Point variants of a nanobody against an ABM domain-containing protein

The starting design was a 121-residue nanobody (VHH) modelled against an ABM domain-containing protein from Alphaproteobacteria, where it lay across a helical surface and the adjoining loop and strand. All structures and binding changes described here came from computational assessment of predicted interfaces, and none was measured.

Target sequence: MTIPPSDQVQLVAYLVAKPGQEQALTDAITGIVPAVLTEPGCLAYSAHVSREHPGTIVMYEVWQDQAALDAHAKGASFTGLAAQFDTLLGEPLRIDLLRRIA

Starting design: EVQLVESGGGVVQPGGSLRLSCAASGFTILYVFPYWYRQAAGIERELIASIDTKDKTKYVKSVKGRFTISRDNSENTMYLQMNSLRAEDTGLYYCATAGLIGTSSPPPTHWGQGTLVTVSS

Computed backbone of the complex, before any changes:
Amino acid sequence: MTIPPSDQVQLVAYLVAKPGQEQALTDAITGIVPAVLTEPGCLAYSAHVSREHPGTIVMYEVWQDQAALDAHAKGASFTGLAAQFDTLLGEPLRIDLLRRIA
Amino acid sequence: EVQLVESGGGVVQPGGSLRLSCAASGFTILYVFPYWYRQAAGIERELIASIDTKDKTKYVKSVKGRFTISRDNSENTMYLQMNSLRAEDTGLYYCATAGLIGTSSPPPTHWGQGTLVTVSS
Repeated sequence: MTIPPSDQVQLVAYLVAKPGQEQALTDAITGIVPAVLTEPGCLAYSAHVSREHPGTIVMYEVWQDQAALDAHAKGASFTGLAAQFDTLLGEPLRIDLLRRIA
Repeated sequence: EVQLVESGGGVVQPGGSLRLSCAASGFTILYVFPYWYRQAAGIERELIASIDTKDKTKYVKSVKGRFTISRDNSENTMYLQMNSLRAEDTGLYYCATAGLIGTSSPPPTHWGQGTLVTVSS
């Protein structure tokens, strides 16, 4: 008898700052983390700077299910951040969906 | 590998309806701008419908009120409902996506192969 598959959604997001906007992007992302952690179905939400590519922020996120992630994408924290992307991002937001293997 | 695959095209009479589907694999449509383009013979592809991450939709005047773009994030699929079809709607219909980089609708970076819609009396 196998364990049922998890409904959780796990992902890594890459946010690459425009040149000169690295600190502003970092501040904008770190500013929303506490609120996002209180969102229904948020199981992990952590921000990291890439050591290999300064100016790239890497998010690790785990959501209870697709509905929780959908709600986050429409929510005030993310949409407030996304409203700044014209000023802050040098590349489109990139998402890698993950499947846990260990 | 990133893929967009359209389906649902066909032959329909004027005034009829079709629903086009576009299934995405290798990426999530949640954080992209979904687009529908069409291409009539001898002209460039025309953006006809778009949806943003807040589900706000935009349409060109020639299809507004007749076509509806939508998406189902759990199925990673976007749709174009086409009602009240006219002969001038005949063409190849492409789904496309662009990455989220700001509030404007950036040029697409991924395209489907297209699905043919023929409106004939």

Residues are numbered sequentially along each chain, without an antibody scheme. In the binder's CDR1, Thr28 rested on target Ile95 and Leu97, Leu30 on target Leu69, Asp70 and Ala73, and Tyr31 on target Ala73, Phe78, Leu93 and Ile95. In CDR2, Lys54 touched target Thr79 and Asp55 formed a salt bridge with target Lys74, while framework Asn73 hydrogen-bonded to target Asp70. In CDR3, Leu100 met target Phe78, Phe85 and Leu93, Ile101 lay against target Glu91 and Pro92, and Thr103 hydrogen-bonded to target Asp86.

1. With K54V, the predicted interface was likely better than that of the starting design. In CDR2, the lysine had touched target Thr79, whereas valine lay against target Lys74, and binder Leu30 gained a contact with target Ile95. Removing a positive charge near the target's lysine, while offering its aliphatic stem a nonpolar neighbour, may explain the gain. The mutation was carried forward.

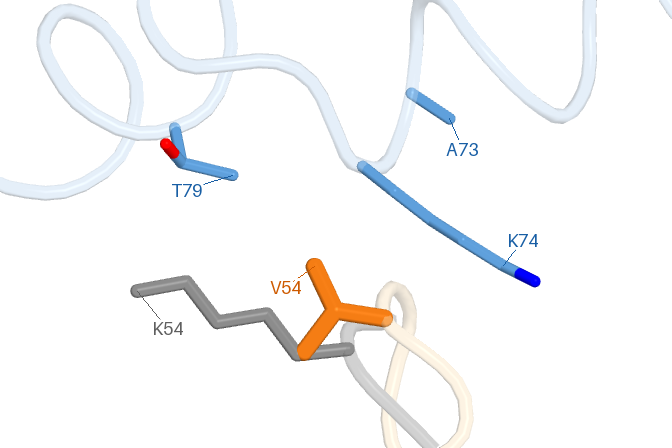
K54V with target Ala73, Lys74 and Thr79, showing the old side chain in gray, the new one in orange and target residues in blue. Each close-up shows one of several predicted models, with close polar atoms joined by dashes; the text follows the consensus of the predictions, so the two can differ.

2. G99H was predicted to render the binder far less potent at binding than the best design so far. Gly99 in CDR3 had only grazed target Pro92, and the histidine candidate could not be placed reliably. The loop may need the small size or backbone freedom of glycine, which was retained.

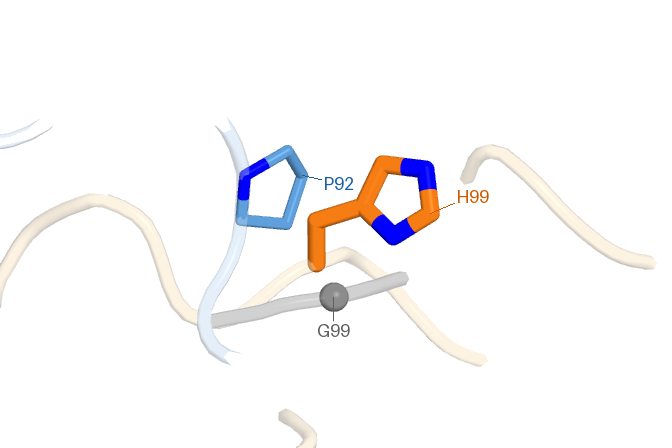
G99H beside target Pro92.

3. The binder bearing P34L was modelled to engage the target more tightly than the best design so far. Neither residue at this CDR1 position made a persistent target contact. Elsewhere, binder Asn73 gained a contact with target Gln66, and binder Leu30 lost its contact with target Ile95. These shifts did not clearly explain the gain, although leucine may support the fold beneath CDR1 better than proline. P34L was kept alongside K54V.

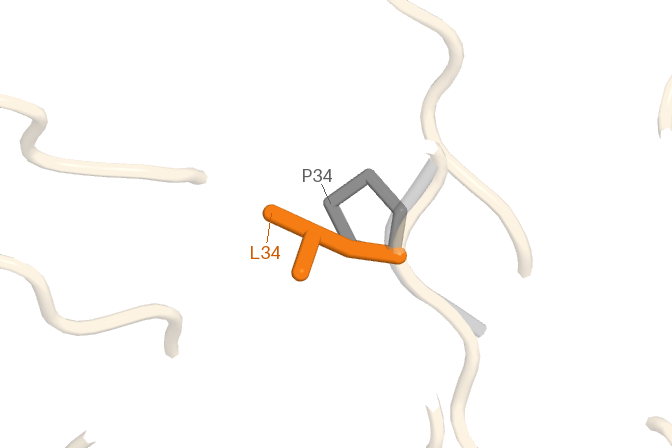
P34L, with no target residue near enough to be drawn.

4. The binder with T103P was expected to bind far less avidly than the best design so far. In that design, Thr103 of CDR3 rested on target Ala83, but with proline no dependable binding arrangement emerged. Proline restricts the backbone and removes its amide hydrogen, either of which could have disturbed the loop. Threonine was retained.

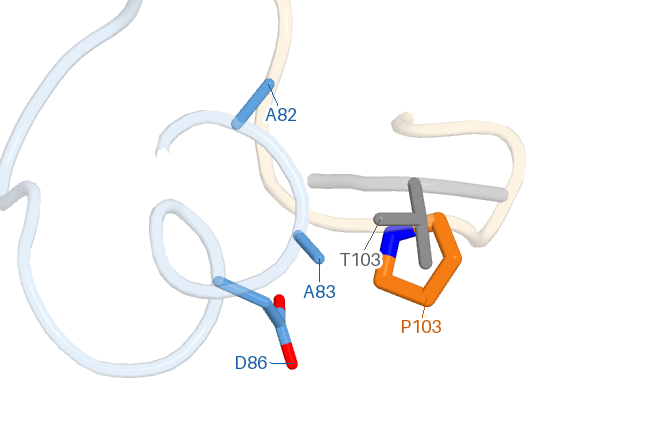
T103P with target Ala82, Ala83 and Asp86.

5. G102L sharply lowered predicted affinity relative to the best design so far. Gly102 in CDR3 had made only glancing contact with target Phe85 and Asp86, and the position of the leucine candidate on the target was uncertain. A bulky side chain may not fit where the loop passes this helix. The mutation was dropped.

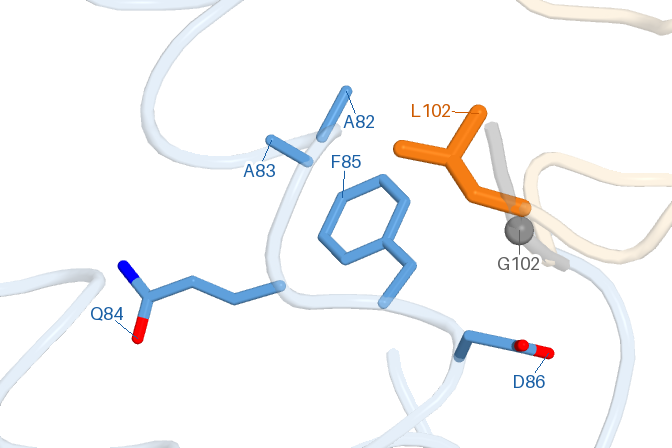
G102L with target residues Ala82 through Asp86.

6. For L100R, the computed interface was much poorer than that of the best design so far. Leu100 in CDR3 had nestled against target Phe78, Phe85 and Leu93, sharing a backbone-to-backbone hydrogen bond with the last. Arginine hydrogen-bonded to the backbone of target Leu93 and touched that residue and Ile95, but lost both phenylalanines. Although binder Ile101 picked up target Phe85, a charged group probably suited this hydrophobic patch poorly. Leucine stayed.

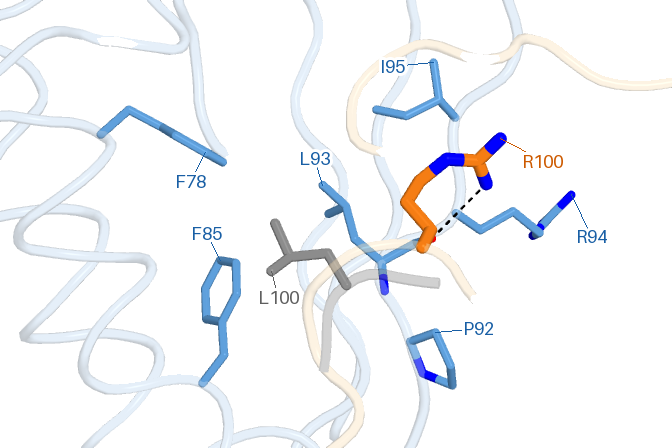
L100R with target Phe78, Phe85, Leu93 and Ile95.

7. L30F made the binder far less potent in predicted binding than the best design so far. Leu30 in CDR1 had contacted target Leu69 and Leu97, spanning a helix and a strand, and the phenylalanine candidate yielded no trustworthy complex. Since both side chains are hydrophobic, the size or shape of the ring was the likelier problem. The candidate was set aside.

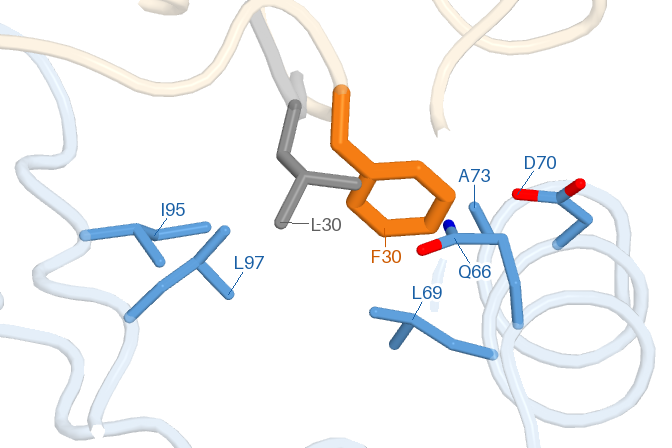
L30F with target Leu69, Asp70, Ala73, Ile95 and Leu97.

8. The binder bearing T53I was predicted to engage the target about as tightly as the best design so far. Thr53 in CDR2 had no lasting target contact, whereas isoleucine reached target Phe78. The added nonpolar contact brought no evident benefit, and the mutation was not adopted.

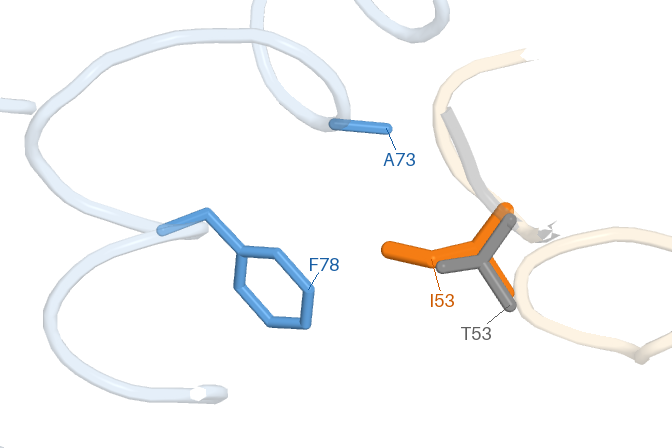
T53I with target Ala73 and Phe78.

9. With D55I, the binder was expected to bind much less avidly than the best design so far. Asp55 in CDR2 had lain against target Lys74 and formed a salt bridge with it, while isoleucine kept no stable contact with the target. Loss of the charge pair probably contributed, and aspartate was retained.

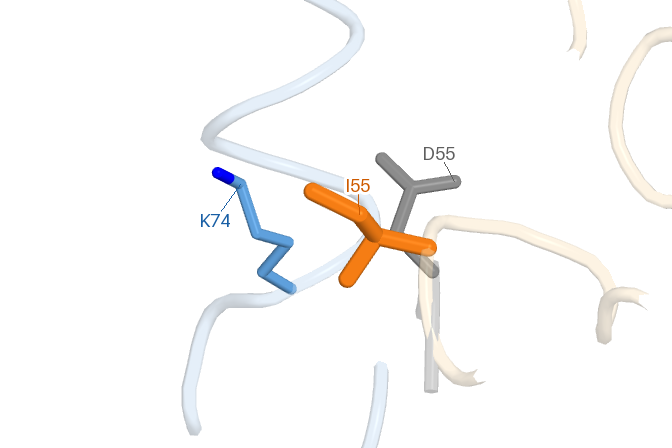
D55I beside target Lys74.

10. Y31N caused a large fall in computed affinity from the best design so far. Tyr31 in CDR1 had sat among target Ala73, Phe78, Leu93 and Ile95, and the asparagine candidate could not be positioned with confidence. A short polar amide presumably could not cover this nonpolar surface as the ring had. The mutation was discarded.

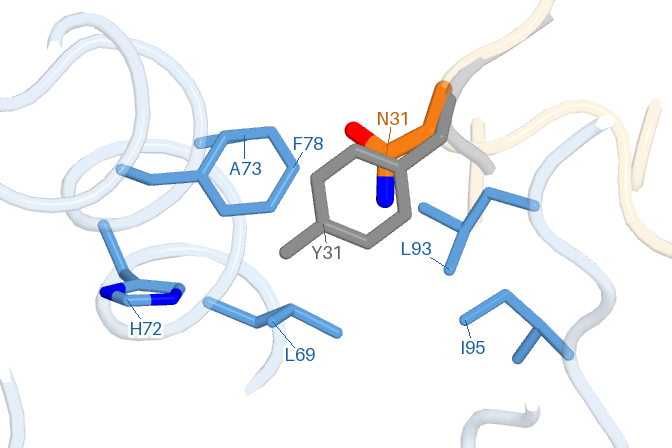
Y31N laid onto the earlier design's pose, with target Ala73, Phe78, Leu93 and Ile95.

11. The modelled interface for I101T was far worse than that of the best design so far. Ile101 in CDR3 had leaned on Glu91 and Pro92 in the target's loop, and threonine gave no reliable placement. Threonine keeps the branched shape but is smaller and more polar, suggesting that nonpolar bulk mattered. Isoleucine was kept.

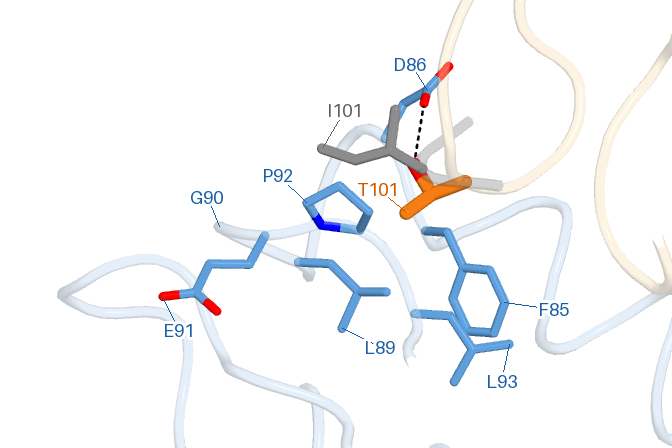
I101T with target Phe85, Leu89, Glu91 and Pro92.

12. V54R was predicted to leave the binder less potent at binding than the best design so far. Arginine exchanged valine's contact with target Lys74 for one with target Thr79, the original lysine's partner, and binder Asn73 lost its contact with target Gln66. Both long cationic residues thus fared worse than valine, consistent with repulsion from the target's lysine. Valine remained.

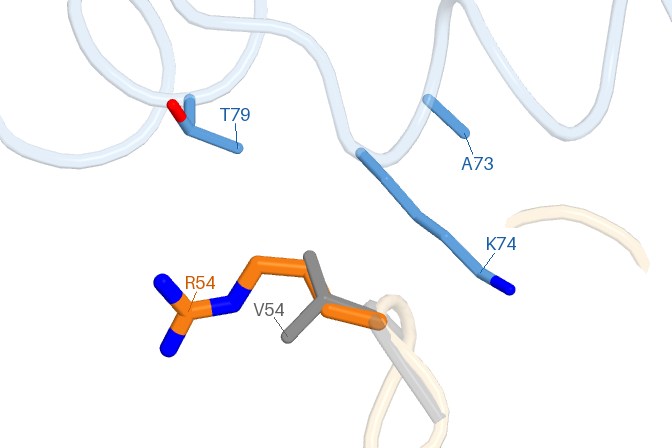
V54R with target Ala73, Lys74 and Thr79.

13. The binder bearing V32R was computed to engage the target more tightly than the best design so far. Neither valine nor arginine at this CDR1 position touched the target consistently, so the contacts did not explain the gain. An indirect effect on the loop was possible. V32R was carried forward with K54V and P34L.

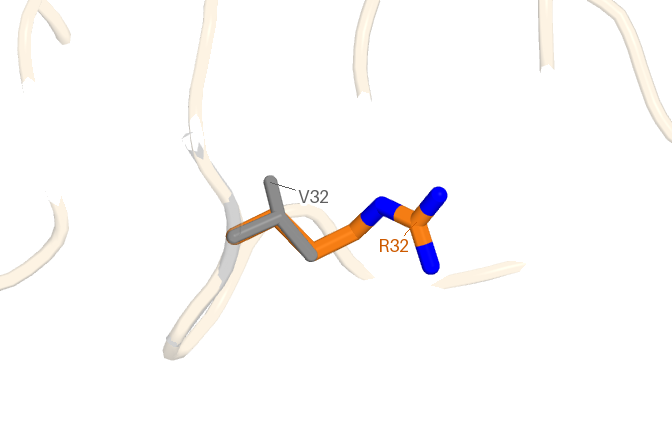
V32R, with no target residue close enough to be shown.

14. The binder with G102D was expected to bind far less avidly than the best design so far. Glycine had just brushed target Phe85 and Asp86, and aspartate left the binding mode unresolved. Repulsion from target Asp86 was conceivable, but the similar result with uncharged leucine pointed more toward limited space or a backbone shape suited to glycine. Glycine stayed.

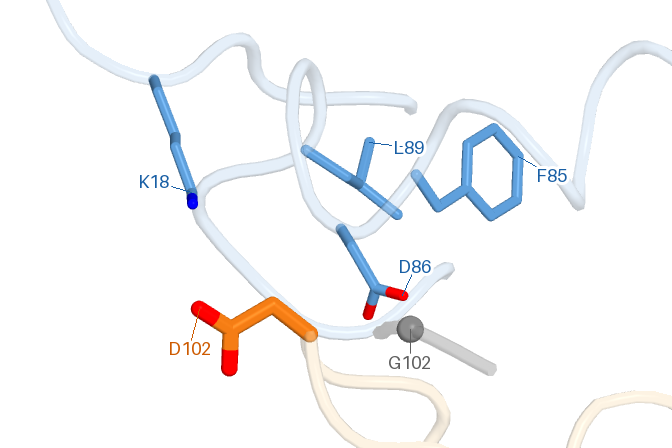
G102D laid onto the earlier design's pose, with target Lys18, Phe85, Asp86 and Leu89.

15. Y31H greatly reduced predicted affinity compared with the best design so far. Tyrosine had contacted target Ala73, Phe78, Leu93 and Ile95, whereas histidine produced no convincing complex. Together with the asparagine result, this suggested that the site called for a large, mostly nonpolar side chain, and that a smaller polar ring was insufficient. Tyrosine was retained.

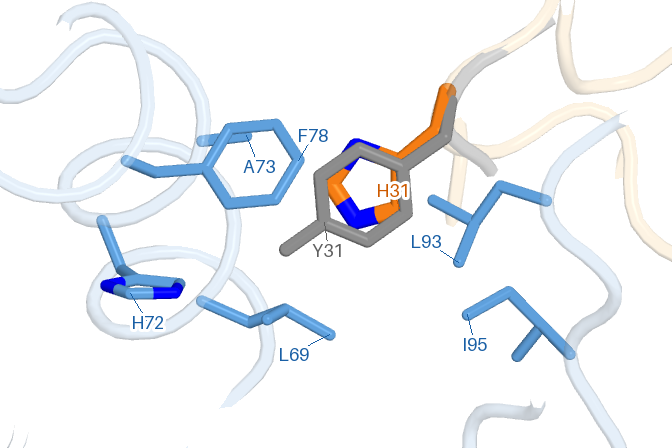
Y31H laid onto the earlier design's pose, with target Ala73, Phe78, Leu93 and Ile95.

16. For D55G, the predicted interface was likely worse than that of the best design so far. Glycine gave up both the packing and the salt bridge with target Lys74 and found no regular partner. The penalty was smaller than with isoleucine, a difference the contacts did not account for. The mutation was not kept.

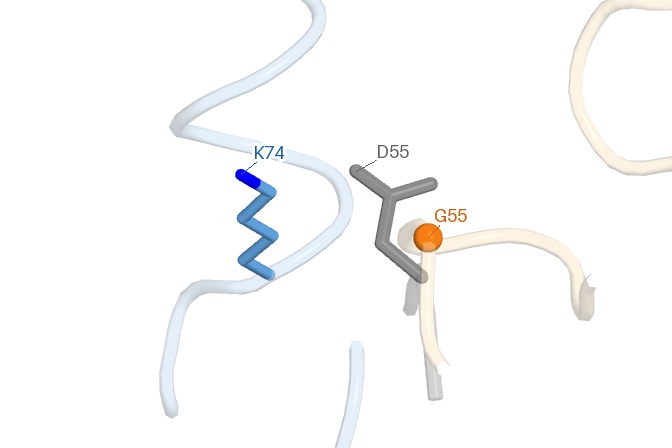
D55G beside target Lys74.

17. D55E rendered the binder less potent in modelled binding than the best design so far. Glutamate preserved both the packing and the salt bridge with target Lys74, so the contacts alone did not explain the loss. Its longer, more flexible side chain may have formed the pair at greater cost. Aspartate remained.

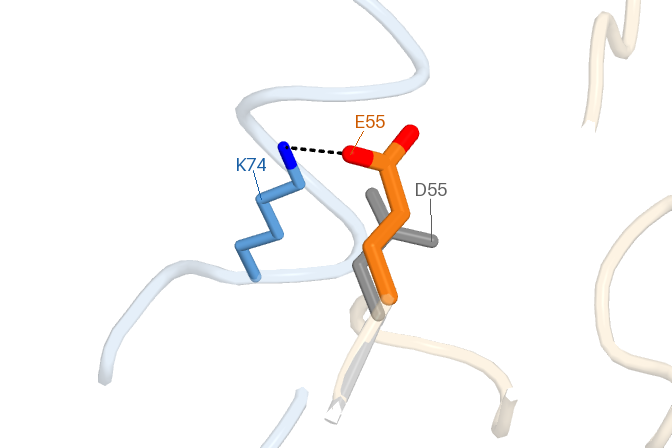
D55E beside target Lys74.

18. The binder bearing T103R was predicted to hold the target about as tightly as the best design so far. In that design, Thr103 touched target Ala83 and Asp86 and hydrogen-bonded to the latter through both backbone and side chain. Arginine kept only the backbone bond. Read alongside the proline result, this suggested that the backbone mattered more here than the side chain. The mutation was not adopted.

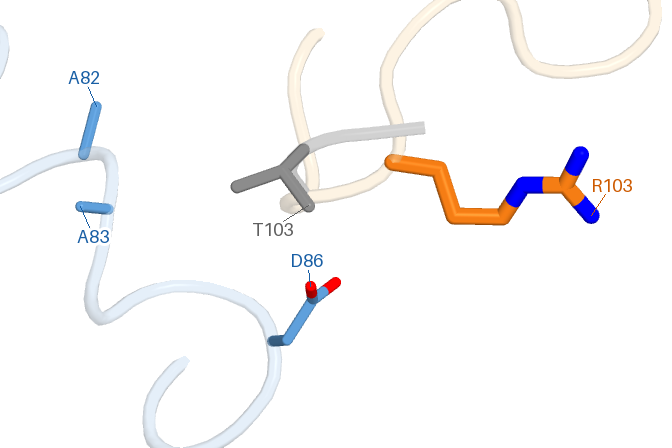
T103R with target Ala82, Ala83 and Asp86.

19. With I101S, the binder was expected to bind much less avidly than the best design so far. Isoleucine had covered target Glu91 and Pro92, and the serine candidate had no well-defined placement. As with threonine, a small hydroxyl-bearing residue seemed unable to replace that packing. Isoleucine was retained.

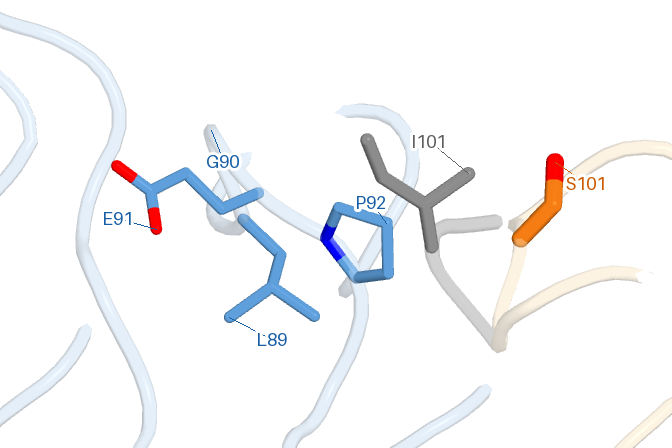
I101S laid onto the earlier design's pose, with target Leu89, Gly90, Glu91 and Pro92.

The best design overall was candidate 13, which combined V32R, P34L and K54V. Its interface was modelled with confidence, and its predicted binding was far better than that of the starting design.

Final design: EVQLVESGGGVVQPGGSLRLSCAASGFTILYRFLYWYRQAAGIERELIASIDTVDKTKYVKSVKGRFTISRDNSENTMYLQMNSLRAEDTGLYYCATAGLIGTSSPPPTHWGQGTLVTVSS

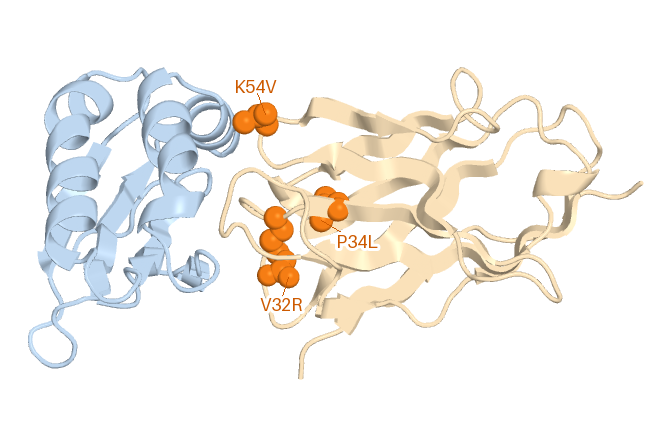
The final complex, with the target in pale blue, the binder in pale orange and the side chains that differ from the start as orange spheres.

The predictions favored a binder that covered the target's hydrophobic patch around Phe78 and Leu93 with a large aromatic residue at binder position 31 (tyrosine) and an aliphatic one at 100 (leucine), the latter also pairing with the backbone of target Leu93. On the flanks, they favored aliphatic side chains, with binder Leu30 against target Leu69 and Leu97 and binder Ile101 against target Glu91 and Pro92. Target Lys74 was best met by aspartate at binder position 55 and a small nonpolar residue, valine, at 54. Binder position 103 accepted threonine or arginine, both with a backbone hydrogen bond to target Asp86. Binder Arg32 and Leu34 were preferred despite lacking persistent target contacts, while binder Thr28, Asn73 and Ser74 touched the target but were not varied.

In the binder, the predictions disfavored smaller polar residues at 31 and 101, arginine at 100, phenylalanine at 30, positive charge at 54 and proline at 103. They also argued against every tested replacement of Asp55, even glutamate, and against adding side chains at Gly99 and Gly102, where light contact did not mean room for change.